# Single-residue substitutions in a 93-residue minibinder against a DUF1643 domain-containing protein

The target is a DUF1643 domain-containing protein from Flavobacteriaceae. Its binding site poses a mixed chemical problem. A greasy surface made by Ile8, Leu10, Phe19, Val20, Leu94, Ile98 and Phe104 lies among the positively charged Lys12, Lys26 and Lys101, and polar backbone groups are exposed beside it. A binder has to cover the hydrophobic surface, answer the lysines, and leave few polar groups without partners.

The starting minibinder meets this site with two helices and three strands. Its Val31, Met40 and Leu50 lie against hydrophobic target residues, while its Asp29, Asp35, Glu8 and Glu69 face lysines. Structures and binding effects alike are computed from models, and none has been tested by experiment.

Target sequence: MKSNRGIICLPKKDGEKRFVIGKPGKRNLLCVGINPNTADGQQLDPTSRNVEKIALNNGYDGWILVNLYPRRTKKVSFLEREPDKTLFGQNLNLIRSIVSKNQFGFDRVWLAWGNDIDSLNQPYLKESAYHLCTMLRELNLDFVSAGINISGHPTHPSPQAMAQKFGKKSQDIKLTSFDVKSYTVRIRKSINQRCTGHKLDESLRWPSYTSRNT

Starting binder sequence: MRREEAEELFEGLLEILERKSRGEKSDLDFVKLEDILYVMIRGPDGDIVLFRVEGDKVEEMAELLEEIEEADGDNVEELREKAREVFARMLRS

Modelled complex:
């Protein structure tokens, strides 16, 4: 047994990818970041520690963190230009599985991917956000953010982003309503504007759901 | 936990054991709280199913999951039999 820190992480031991990490409790908050850094089943990193602090300060005793893309990097700019389509689909399927049966009991989704979603070299990040927002808003969930950047994107919980947006009081941040319907329209328009010379990759859509016992 | 969900969890654990017997990779992780056990199973196709086990069955299930997680290919059949016994007891109560 790994130490009883209460961390759930999948894959459990993988230096290249992470689909989900969290410390679940009785009242859980779902947070959606951009991509994983170093946190794993043994140790949180500065971003996931901030996720935990903000969740606790907003009345949750547990949290689950997922991302737009599951490849671990220190910076978004280090991500591959062409997405790994298997990882992309697996990531979206995992998030759908977690929220569809809603065994964690989420009532709110905290959108938190920051400005790096605008990276021109990784256009699939904005496509991932579009797919996730479209799917998640069909569920009985409220959408919140820690803040809205000048870009219109939800503020990322990294120490640097929180300090830039709020100064030193990150644990006092209240999660407030985020207009996901209006946001989804804006990011779809932004994706379409980038399609000059590029096509939206339809193979990055949600793969067909296949039950073990269809 | 509902009966249908318990059966799905049981079949998922048998599938993990089958993959271990063939040397294939699978992902299982779980977190035990005092009276709740969360279980995540990831299959070879990347499908992930989450389960919540509550109440007096949490301790027995957590012990089974630790054994399954630590299993190698050599003791899979013994763990299949143990899983059947655990789930038989869970479904009877």
């Amino acid at each position: 047994m790994k130490s009883n820190r209460g961390i759930i992480c999948l894959p459990k031991k993988d230096g290249e990818k992470r689909f989900v990490i969290g410390k679940p409790g009785k009242r859980n908050l779902l947070c959606v970041g951009i991509n994983p850094n170093t946190a794993d089943g043994q140790q949180l990193d500065p971003t996931s520690r901030n996720v935990e602090k903000i969740a606790l300060n907003n009345g949750y005793d547990g949290w689950i963190l997922v991302n737009l893309y599951p490849r671990r990097t220190k910076k978004v700019s280090f991500l591959e230009r062409e997405p790994d389509k298997t990882l992309f689909g697996q990531n979206l399927n995992l998030i759908r599985s977690i929220v569809s049966k809603n065994q964690f009991g989420f009532d709110r989704v905290w959108l938190a991917w920051g400005n790096d979603i605008d990276s021109l070299n990784q256009p699939y990040l904005k496509e991932s956000a579009y797919h996730l927002c479209t799917m998640l808003r069909e569920l009985n969930l409220d959408f919140v953010s820690a803040g809205i950047n000048i870009s219109g994107h939800p503020t990322h919980p990294s120490p640097q982003a929180m300090a830039q947006k709020f100064g030193k009081k990150s644990q006092d941040i209240k999660l407030t309503s985020f207009d996901v319907k209006s946001y989804t329209v804006r990011i779809r328009k932004s994706i379409n504007q980038r399609c000059t010379g590029h096509k939206l990759d339809e193979s990055l859509r949600w793969p067909s759901y296949t039950s073990r016992n269809t | 936990m509902r009966r249908e969900e318990a059966e799905e969890l049981f079949e998922g654990l048998l599938e993990i054991l089958e993959r271990k017997s063939r040397g294939e990779k699978s992902d299982l992780d779980f977190v035990k709280l005092e009276d709740i056990l969360y279980v995540m199973i990831r299959g070879p196709d990347g499908d992930i199913v989450l389960f919540r086990v509550e109440g007096d069955k949490v301790e027995e299930m957590a012990e089974l999951l630790e054994e399954i997680e630590e299993a190698d290919g050599d003791n899979v059949e013994e763990l299949r039999e143990k899983a059947r016994e655990v789930f038989a007891r869970m479904l009877r109560s």

Each variant below is compared with the current lead, which at the outset is the starting binder.

## 1. D47A

The substitution replaces Asp47, on the binder's third strand, with alanine. In the current lead, Asp47 makes only slight contact with the target's Asn93. D47A is flagged as probably looser than the current lead, which stays unchanged. The new Ala47 rests against the target's Tyr209, so the modelled contacts do not explain the loss. Removal of the negative charge is one possible cause.

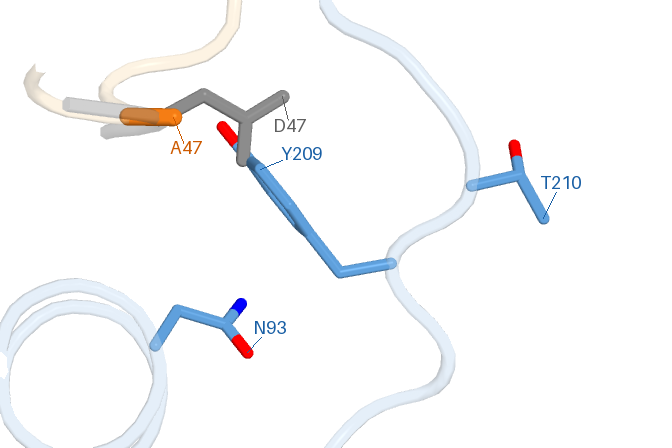
Close-up of D47A, with the old side chain in gray, the new one in orange and the target's Asn93, Tyr209 and Thr210 in blue. The close-ups each come from a single predicted structure, whose polar contacts are dashed; the description keeps to bonds found in a majority of the models.

## 2. L50Q

Leu50, also on the third strand, becomes glutamine. The leucine packs against the target's Gln103 and Phe104. Binding was evaluated for L50Q, which is predicted to hurt binding severely, and Leu50 is retained. The model does not settle on a reliable placement for this variant, so its contacts cannot be read. A plausible reason is that glutamine gives up leucine's hydrophobic contact with Phe104 and offers nothing equivalent in return.

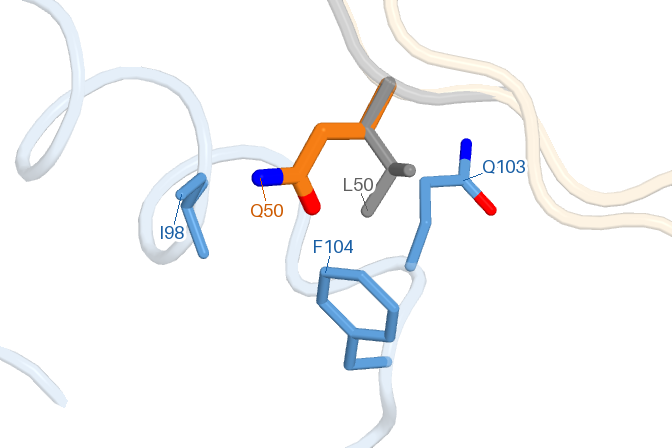
Close-up of L50Q laid onto the earlier design's pose, with the target's Ile98, Gln103 and Phe104.

## 3. R42M

On the second strand, Arg42 is exchanged for methionine. The arginine only grazes the target's Phe19 and Gln90. Following R42M, the target is predicted to be bound better than by the current lead. Met42 now packs against Pro11 and Phe19, although the neighboring Met40 loses its contact with Phe104. The likely gain is that an uncharged, flexible, hydrophobic side chain suits this greasy patch better than a charged one. R42M is carried forward, and the lead now contains Met42.

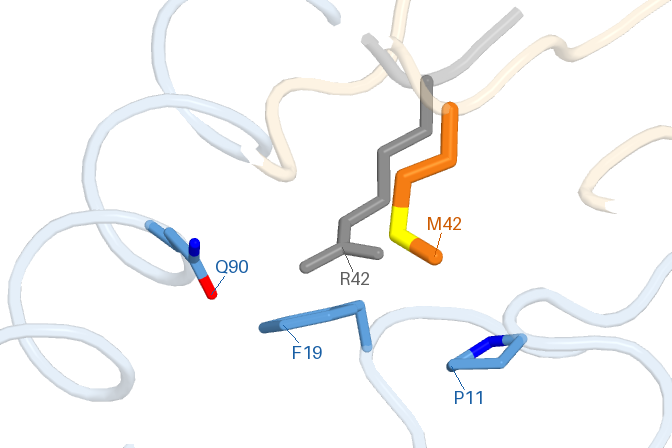
Close-up of R42M, with the target's Pro11, Phe19 and Gln90.

## 4. E66P

This variant puts proline in place of Glu66 on the binder's second helix. Glu66 has no lasting contact with the target in the current lead. Predicted binding affinity following E66P turns out far lower, and the lead keeps Glu66. No dependable placement of the binder emerges, so there are no new contacts to interpret. Proline commonly disrupts helices, and damage to the binder's own fold is the probable reason.

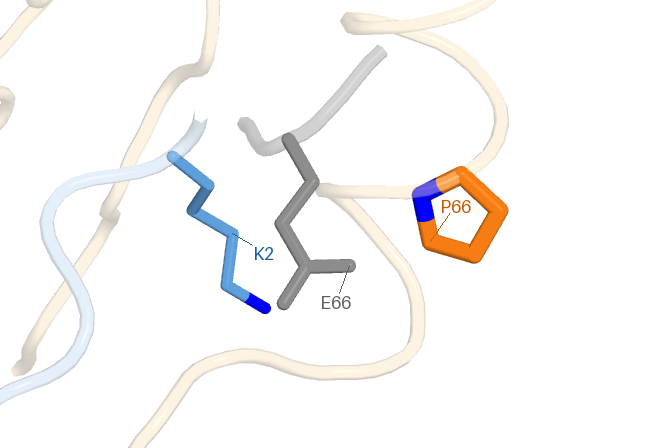
Close-up of E66P laid onto the earlier design's pose, with the target's Lys2.

## 5. Y38W

Tyr38, on the second strand, is replaced by tryptophan. The tyrosine packs against the target's Pro24 and Phe104, and its side chain hydrogen-bonds to the backbone of Gly25. Against the current lead, the Y38W variant loses heavily on predicted affinity and is set aside. Trp38 still covers Pro24 and Phe104 and adds Gln103, but the hydrogen bond to Gly25 is gone. Binder residues Asp29, Val31 and Leu33 also lose their respective contacts with Ile8, Ile7 and Gly25. Tryptophan's extra bulk probably disturbs these neighbors, while the tyrosine hydroxyl goes unreplaced.

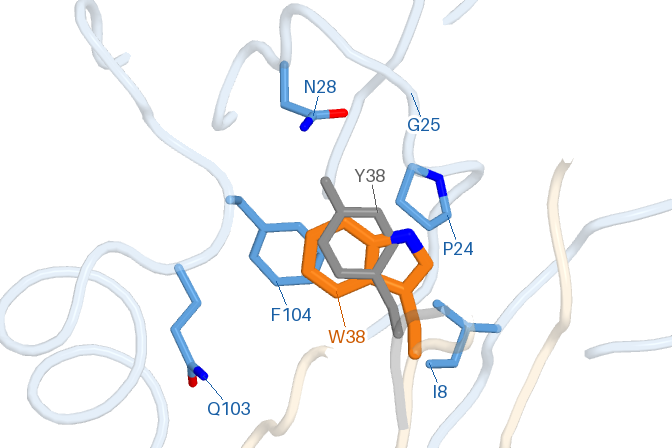
Close-up of Y38W, with the target's Ile8, Pro24, Gly25, Asn28, Gln103 and Phe104.

## 6. E8A

On the first helix, Glu8 is shortened to alanine. The starting binder's model shows a salt bridge from Glu8 to the target's Lys101, but in the current lead the residue has no steady target contact. In the E8A variant, the predicted interaction with the target is preserved, with no gain that would displace the lead. Ala8 likewise finds no stable partner. An intermittent charge pair at the edge of an interface may simply contribute little.

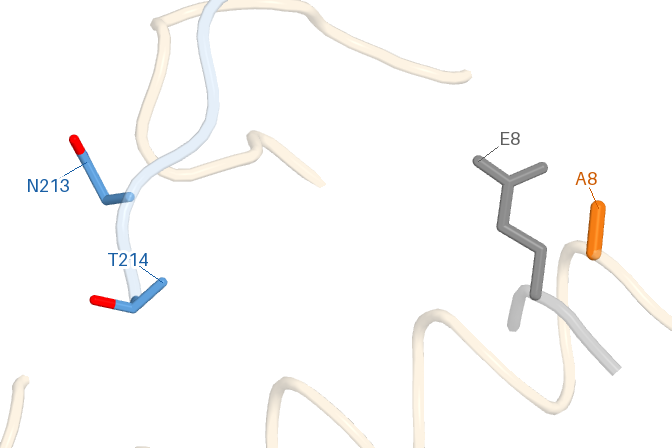
Close-up of E8A, with the target's Asn213 and Thr214.

## 7. E66Y

Here Glu66, on the second helix, becomes tyrosine. As before, the glutamate makes no lasting contact with the target. E66Y is flagged as probably much looser than the current lead, so Glu66 remains. Tyr66 lies against the target's Arg5, and the binder's Met40 regains contact with Phe104. These added contacts do not account for the loss, and its cause remains open.

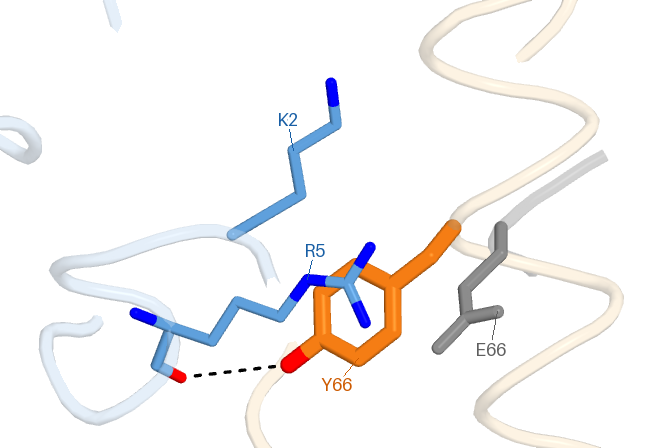
Close-up of E66Y, with the target's Lys2 and Arg5.

## 8. V49K

Val49, on the third strand, gives way to lysine. The valine makes only marginal contact with the target's Lys101. Binding was evaluated for V49K, which is predicted neither to help nor to hurt, and the lead is kept as it is. Lys49 has no stable target contact. Elsewhere, Met40 gains Phe104 while Asp29 loses Leu10. The side chain at this position probably matters little because it hardly engages the target in either form.

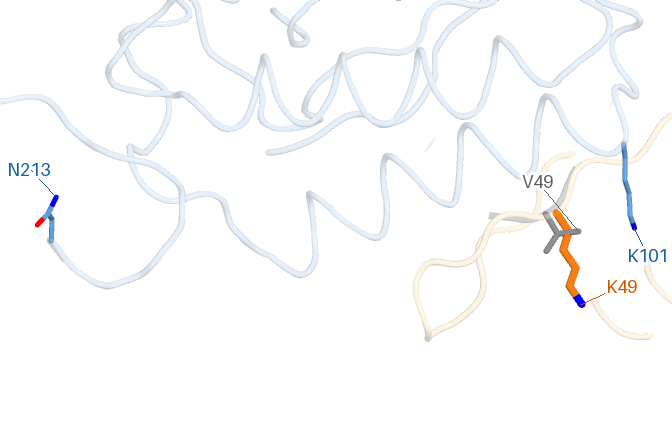
Close-up of V49K, with the target's Lys101 and Asn213.

## 9. E5Q

Glu5, on the first helix, is changed to glutamine, which removes its charge but nearly preserves its size. In the current lead it touches the target's Gln103 only lightly. Following E5Q, the target is predicted to be bound as well as by the current lead, and Glu5 is left in place. Gln5 keeps the same light contact with Gln103. Since that partner is itself uncharged, a negative charge here is probably not essential.

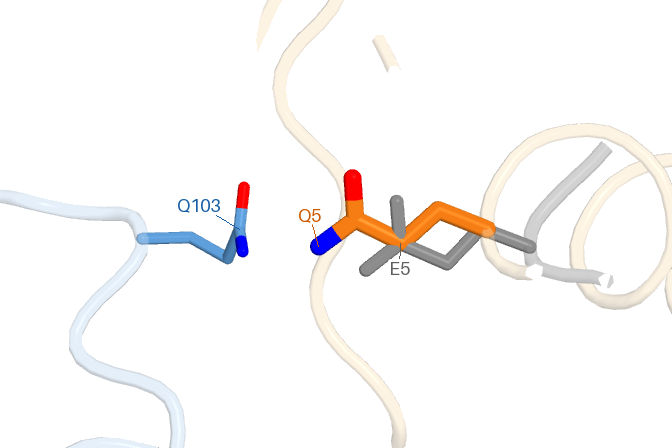
Close-up of E5Q, with the target's Gln103.

## 10. Y38M

Position 38 on the second strand is varied again, this time from tyrosine to methionine. Tyr38 packs against Pro24 and Phe104 of the target and hydrogen-bonds to the backbone of Gly25. Predicted binding affinity following Y38M turns out far lower, and Tyr38 stays. The binder shifts on the target. Met38 contacts Ile8 and Phe104, but Asp29 loses its contact with Ile8, its hydrogen bond to the Cys9 backbone and its salt bridge with Lys12. New contacts from Leu33, Gly46 and Leu50 do not make up for this. Methionine has neither an aromatic ring nor a hydroxyl, which probably leaves this part of the interface poorly anchored.

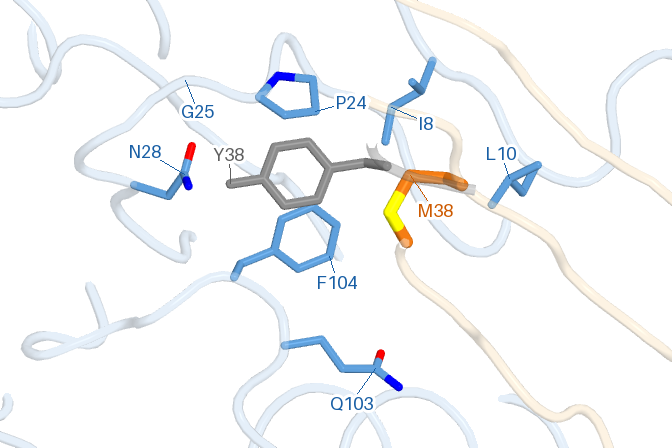
Close-up of Y38M, with the target's Ile8, Leu10, Pro24, Gly25, Asn28, Gln103 and Phe104.

## 11. Y38F

Tyr38 is now replaced by phenylalanine, which keeps the ring and removes only the hydroxyl. The tyrosine's contacts in the lead are the same: packing on the target's Pro24 and Phe104, and a hydrogen bond to the Gly25 backbone. Against the current lead, the Y38F variant loses on predicted affinity, and the tyrosine is kept. Phe38 still packs on Pro24 and Phe104, but the hydrogen bond disappears and the binder's Val31 loses Ile7. Because the ring contacts survive, the missing hydroxyl is the likeliest cause.

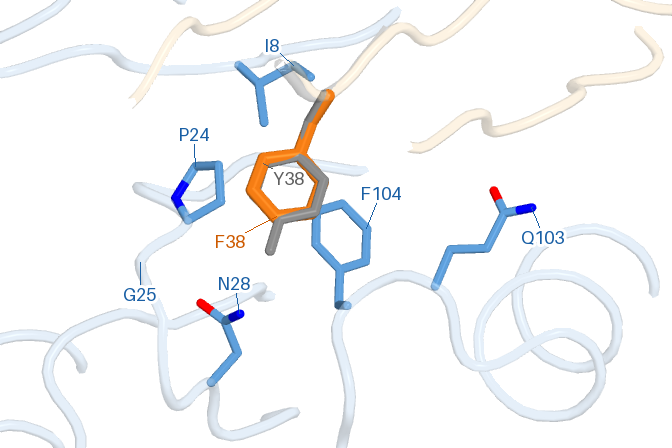
Close-up of Y38F, with the target's Ile8, Pro24, Gly25, Asn28, Gln103 and Phe104.

## 12. V58A

This substitution trims Val58, on the second helix, to alanine. Val58 has no steady contact with the target. In the V58A variant, the predicted interaction with the target is weakened, and Val58 is retained. Ala58 also stays clear of the target, while Met40 gains Ile98 and Val31 loses Ile7. With no direct contact at stake, the smaller side chain may loosen packing within the binder itself, though the model does not establish this.

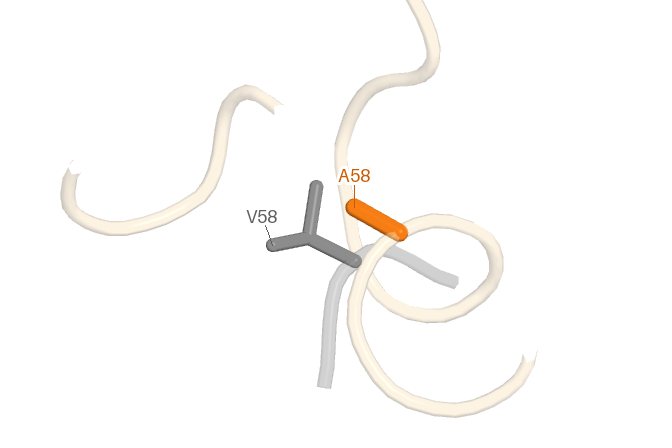
Close-up of V58A, where no target residue is close enough to be drawn.

## 13. L33I

In the loop after the first strand, Leu33 becomes isoleucine, a side chain of equal size but different branching. Leu33 packs against the target's Gly25. L33I is flagged as probably much looser than the current lead, which keeps its leucine. The binder's placement shifts. Ile33 meets Gly6 and Pro24 instead of Gly25, Asp29 loses Leu10, and Met42 loses Pro11. The change in side-chain shape is the probable trigger, since size and hydrophobicity barely differ.

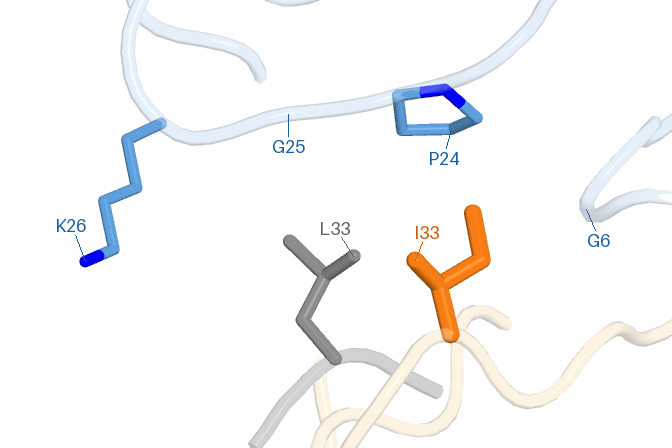
Close-up of L33I, with the target's Gly6, Pro24, Gly25 and Lys26.

## 14. V31Y

Val31, on the first strand, is enlarged to tyrosine. The valine packs against four target residues: Gly6, Ile7, Ile8 and Pro24. Binding was evaluated for V31Y, which is predicted to hurt binding severely, so Val31 remains. The pose moves, and Tyr31 retains only Gly6 and Pro24. Binder residue Glu34 gains a salt bridge with Lys26, but Glu69 loses its packing on Lys12. A compact side chain probably fits here where a large aromatic one does not.

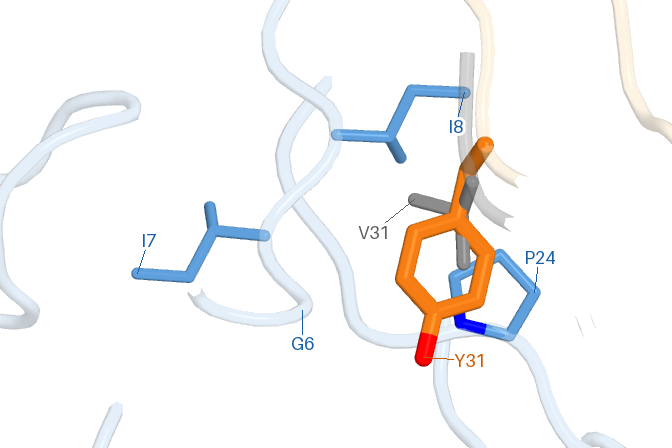
Close-up of V31Y, with the target's Gly6, Ile7, Ile8 and Pro24.

## 15. R52S

On the third strand, Arg52 is cut back to serine. The arginine packs on the target's Gln103, and its side chain hydrogen-bonds to that residue's backbone. Following R52S, the target is predicted to be bound far worse than by the current lead, and Arg52 is kept. Ser52 only brushes Gln103. The backbone of Gly46 gains a hydrogen bond to Gln90, but Tyr38 loses its bond to the Gly25 backbone. Serine is probably too short to replace arginine's reach and contact area.

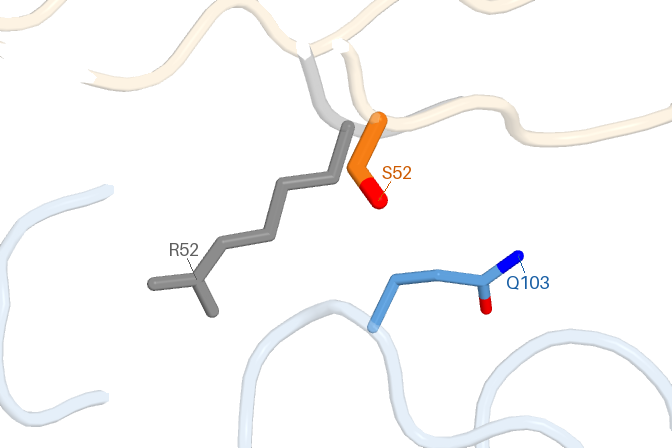
Close-up of R52S, with the target's Gln103.

## 16. L33E

Leu33, in the loop after the first strand, is varied a second time, now to glutamate. The leucine packs against the target's Gly25. Predicted binding affinity following L33E turns out lower, and the lead is not altered. Glu33 makes only faint contact with Pro24. Glu34 gains a salt bridge with Lys26 and Met40 gains Phe104, but Val31 loses Ile7 and Arg52 loses its packing on Gln103. The likely reason is that a charged side chain cannot replace leucine's hydrophobic contact.

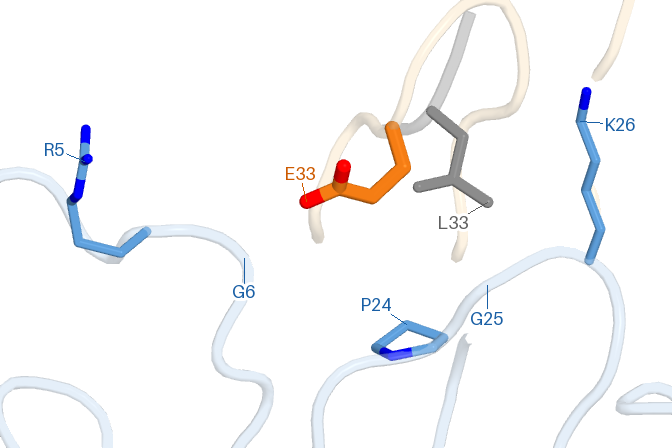
Close-up of L33E, with the target's Arg5, Gly6, Pro24, Gly25 and Lys26.

## 17. D47Q

Asp47, on the third strand, is replaced by the longer, uncharged glutamine. In the current lead the aspartate has no lasting target contact. Against the current lead, the D47Q variant loses on predicted affinity, and Asp47 stays. Gln47 hydrogen-bonds to the target's Asn93 and packs on Trp206, while Val31 loses Ile7. The direct contacts improve yet the prediction worsens, so they do not explain the result. Loss of the negative charge, shared with D47A, remains a possible reason.

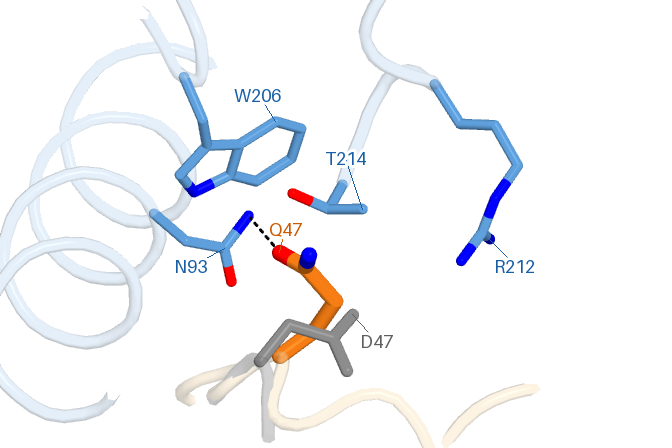
Close-up of D47Q, with the old binder laid onto the new pose and the target's Asn93, Trp206, Arg212 and Thr214.

## 18. L50H

Leu50, on the third strand, is exchanged for histidine. The leucine packs against the target's Gln103 and Phe104. In the L50H variant, the predicted interaction with the target is strengthened. His50 keeps both contacts and adds Ile98 and Lys101. Its side chain hydrogen-bonds to the backbone of Gln103, and its own backbone bonds to Lys101. Met40 gains Ile98 and Phe104, and the Arg52 backbone now bonds to Gln103. Histidine probably succeeds by combining an aromatic ring with polar groups. L50H is carried forward alongside R42M.

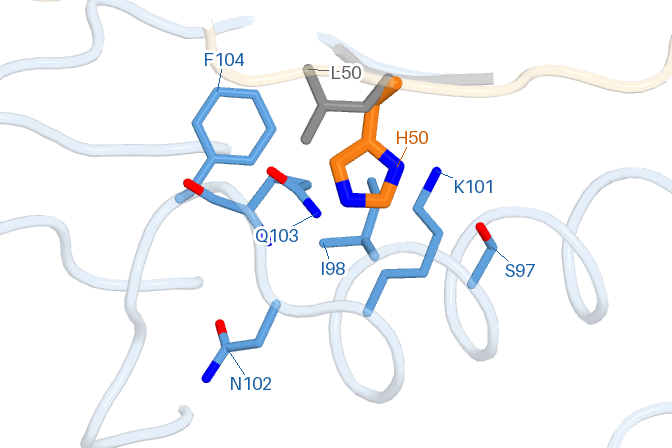
Close-up of L50H, with the target's Ser97, Ile98, Lys101, Asn102, Gln103 and Phe104.

## The best design

The best design overall is the starting binder with R42M+L50H. It is predicted to bind far better than the start, and its modelled interface is confident.

Final binder sequence: MRREEAEELFEGLLEILERKSRGEKSDLDFVKLEDILYVMIMGPDGDIVHFRVEGDKVEEMAELLEEIEEADGDNVEELREKAREVFARMLRS

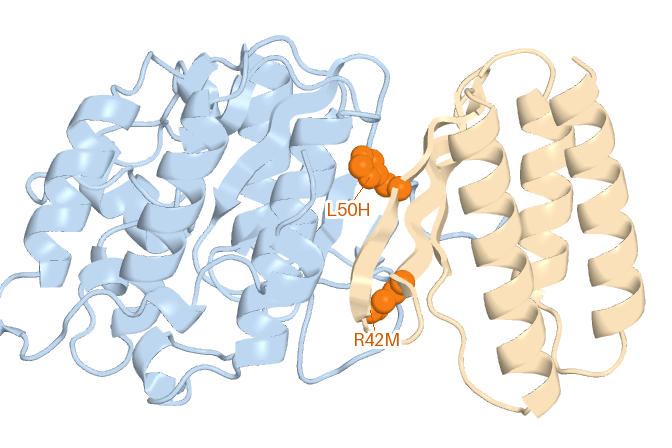
The whole final complex, with the target in pale blue, the binder in pale orange and the side chains that differ from the start, Met42 and His50, as orange spheres.

## What this target wants from a binder

The predictions favor a tyrosine at position 38. Tryptophan, methionine and phenylalanine all fare worse there, and the phenylalanine result points to the hydroxyl as well as the ring. Nearby, they favor a compact valine at 31, where tyrosine fails, and leucine at 33, where both a reshaped hydrophobic side chain and a charged one lose.

Beside Phe104 and Gln103, position 50 favors a side chain that can cover the aromatic residue and also form polar bonds. Histidine does better than leucine, while glutamine, polar but without a ring, does far worse. Position 52 favors a long arginine over serine. At position 42, facing Pro11 and Phe19, methionine is preferred to arginine.

Asp29 and Met40 also sit at the heart of the final interface, pairing with Lys12 and covering the hydrophobic surface respectively. Neither was varied, so their importance is inferred from contacts alone.

Positions away from the target still deserve care. Proline and tyrosine at 66, alanine at 58, and both uncharged replacements at 47 are predicted to weaken binding, for reasons the contacts leave partly or wholly unexplained. The substitutions tried at 5, 8 and 49 appear neutral, which makes those positions more promising places for changes made for other purposes.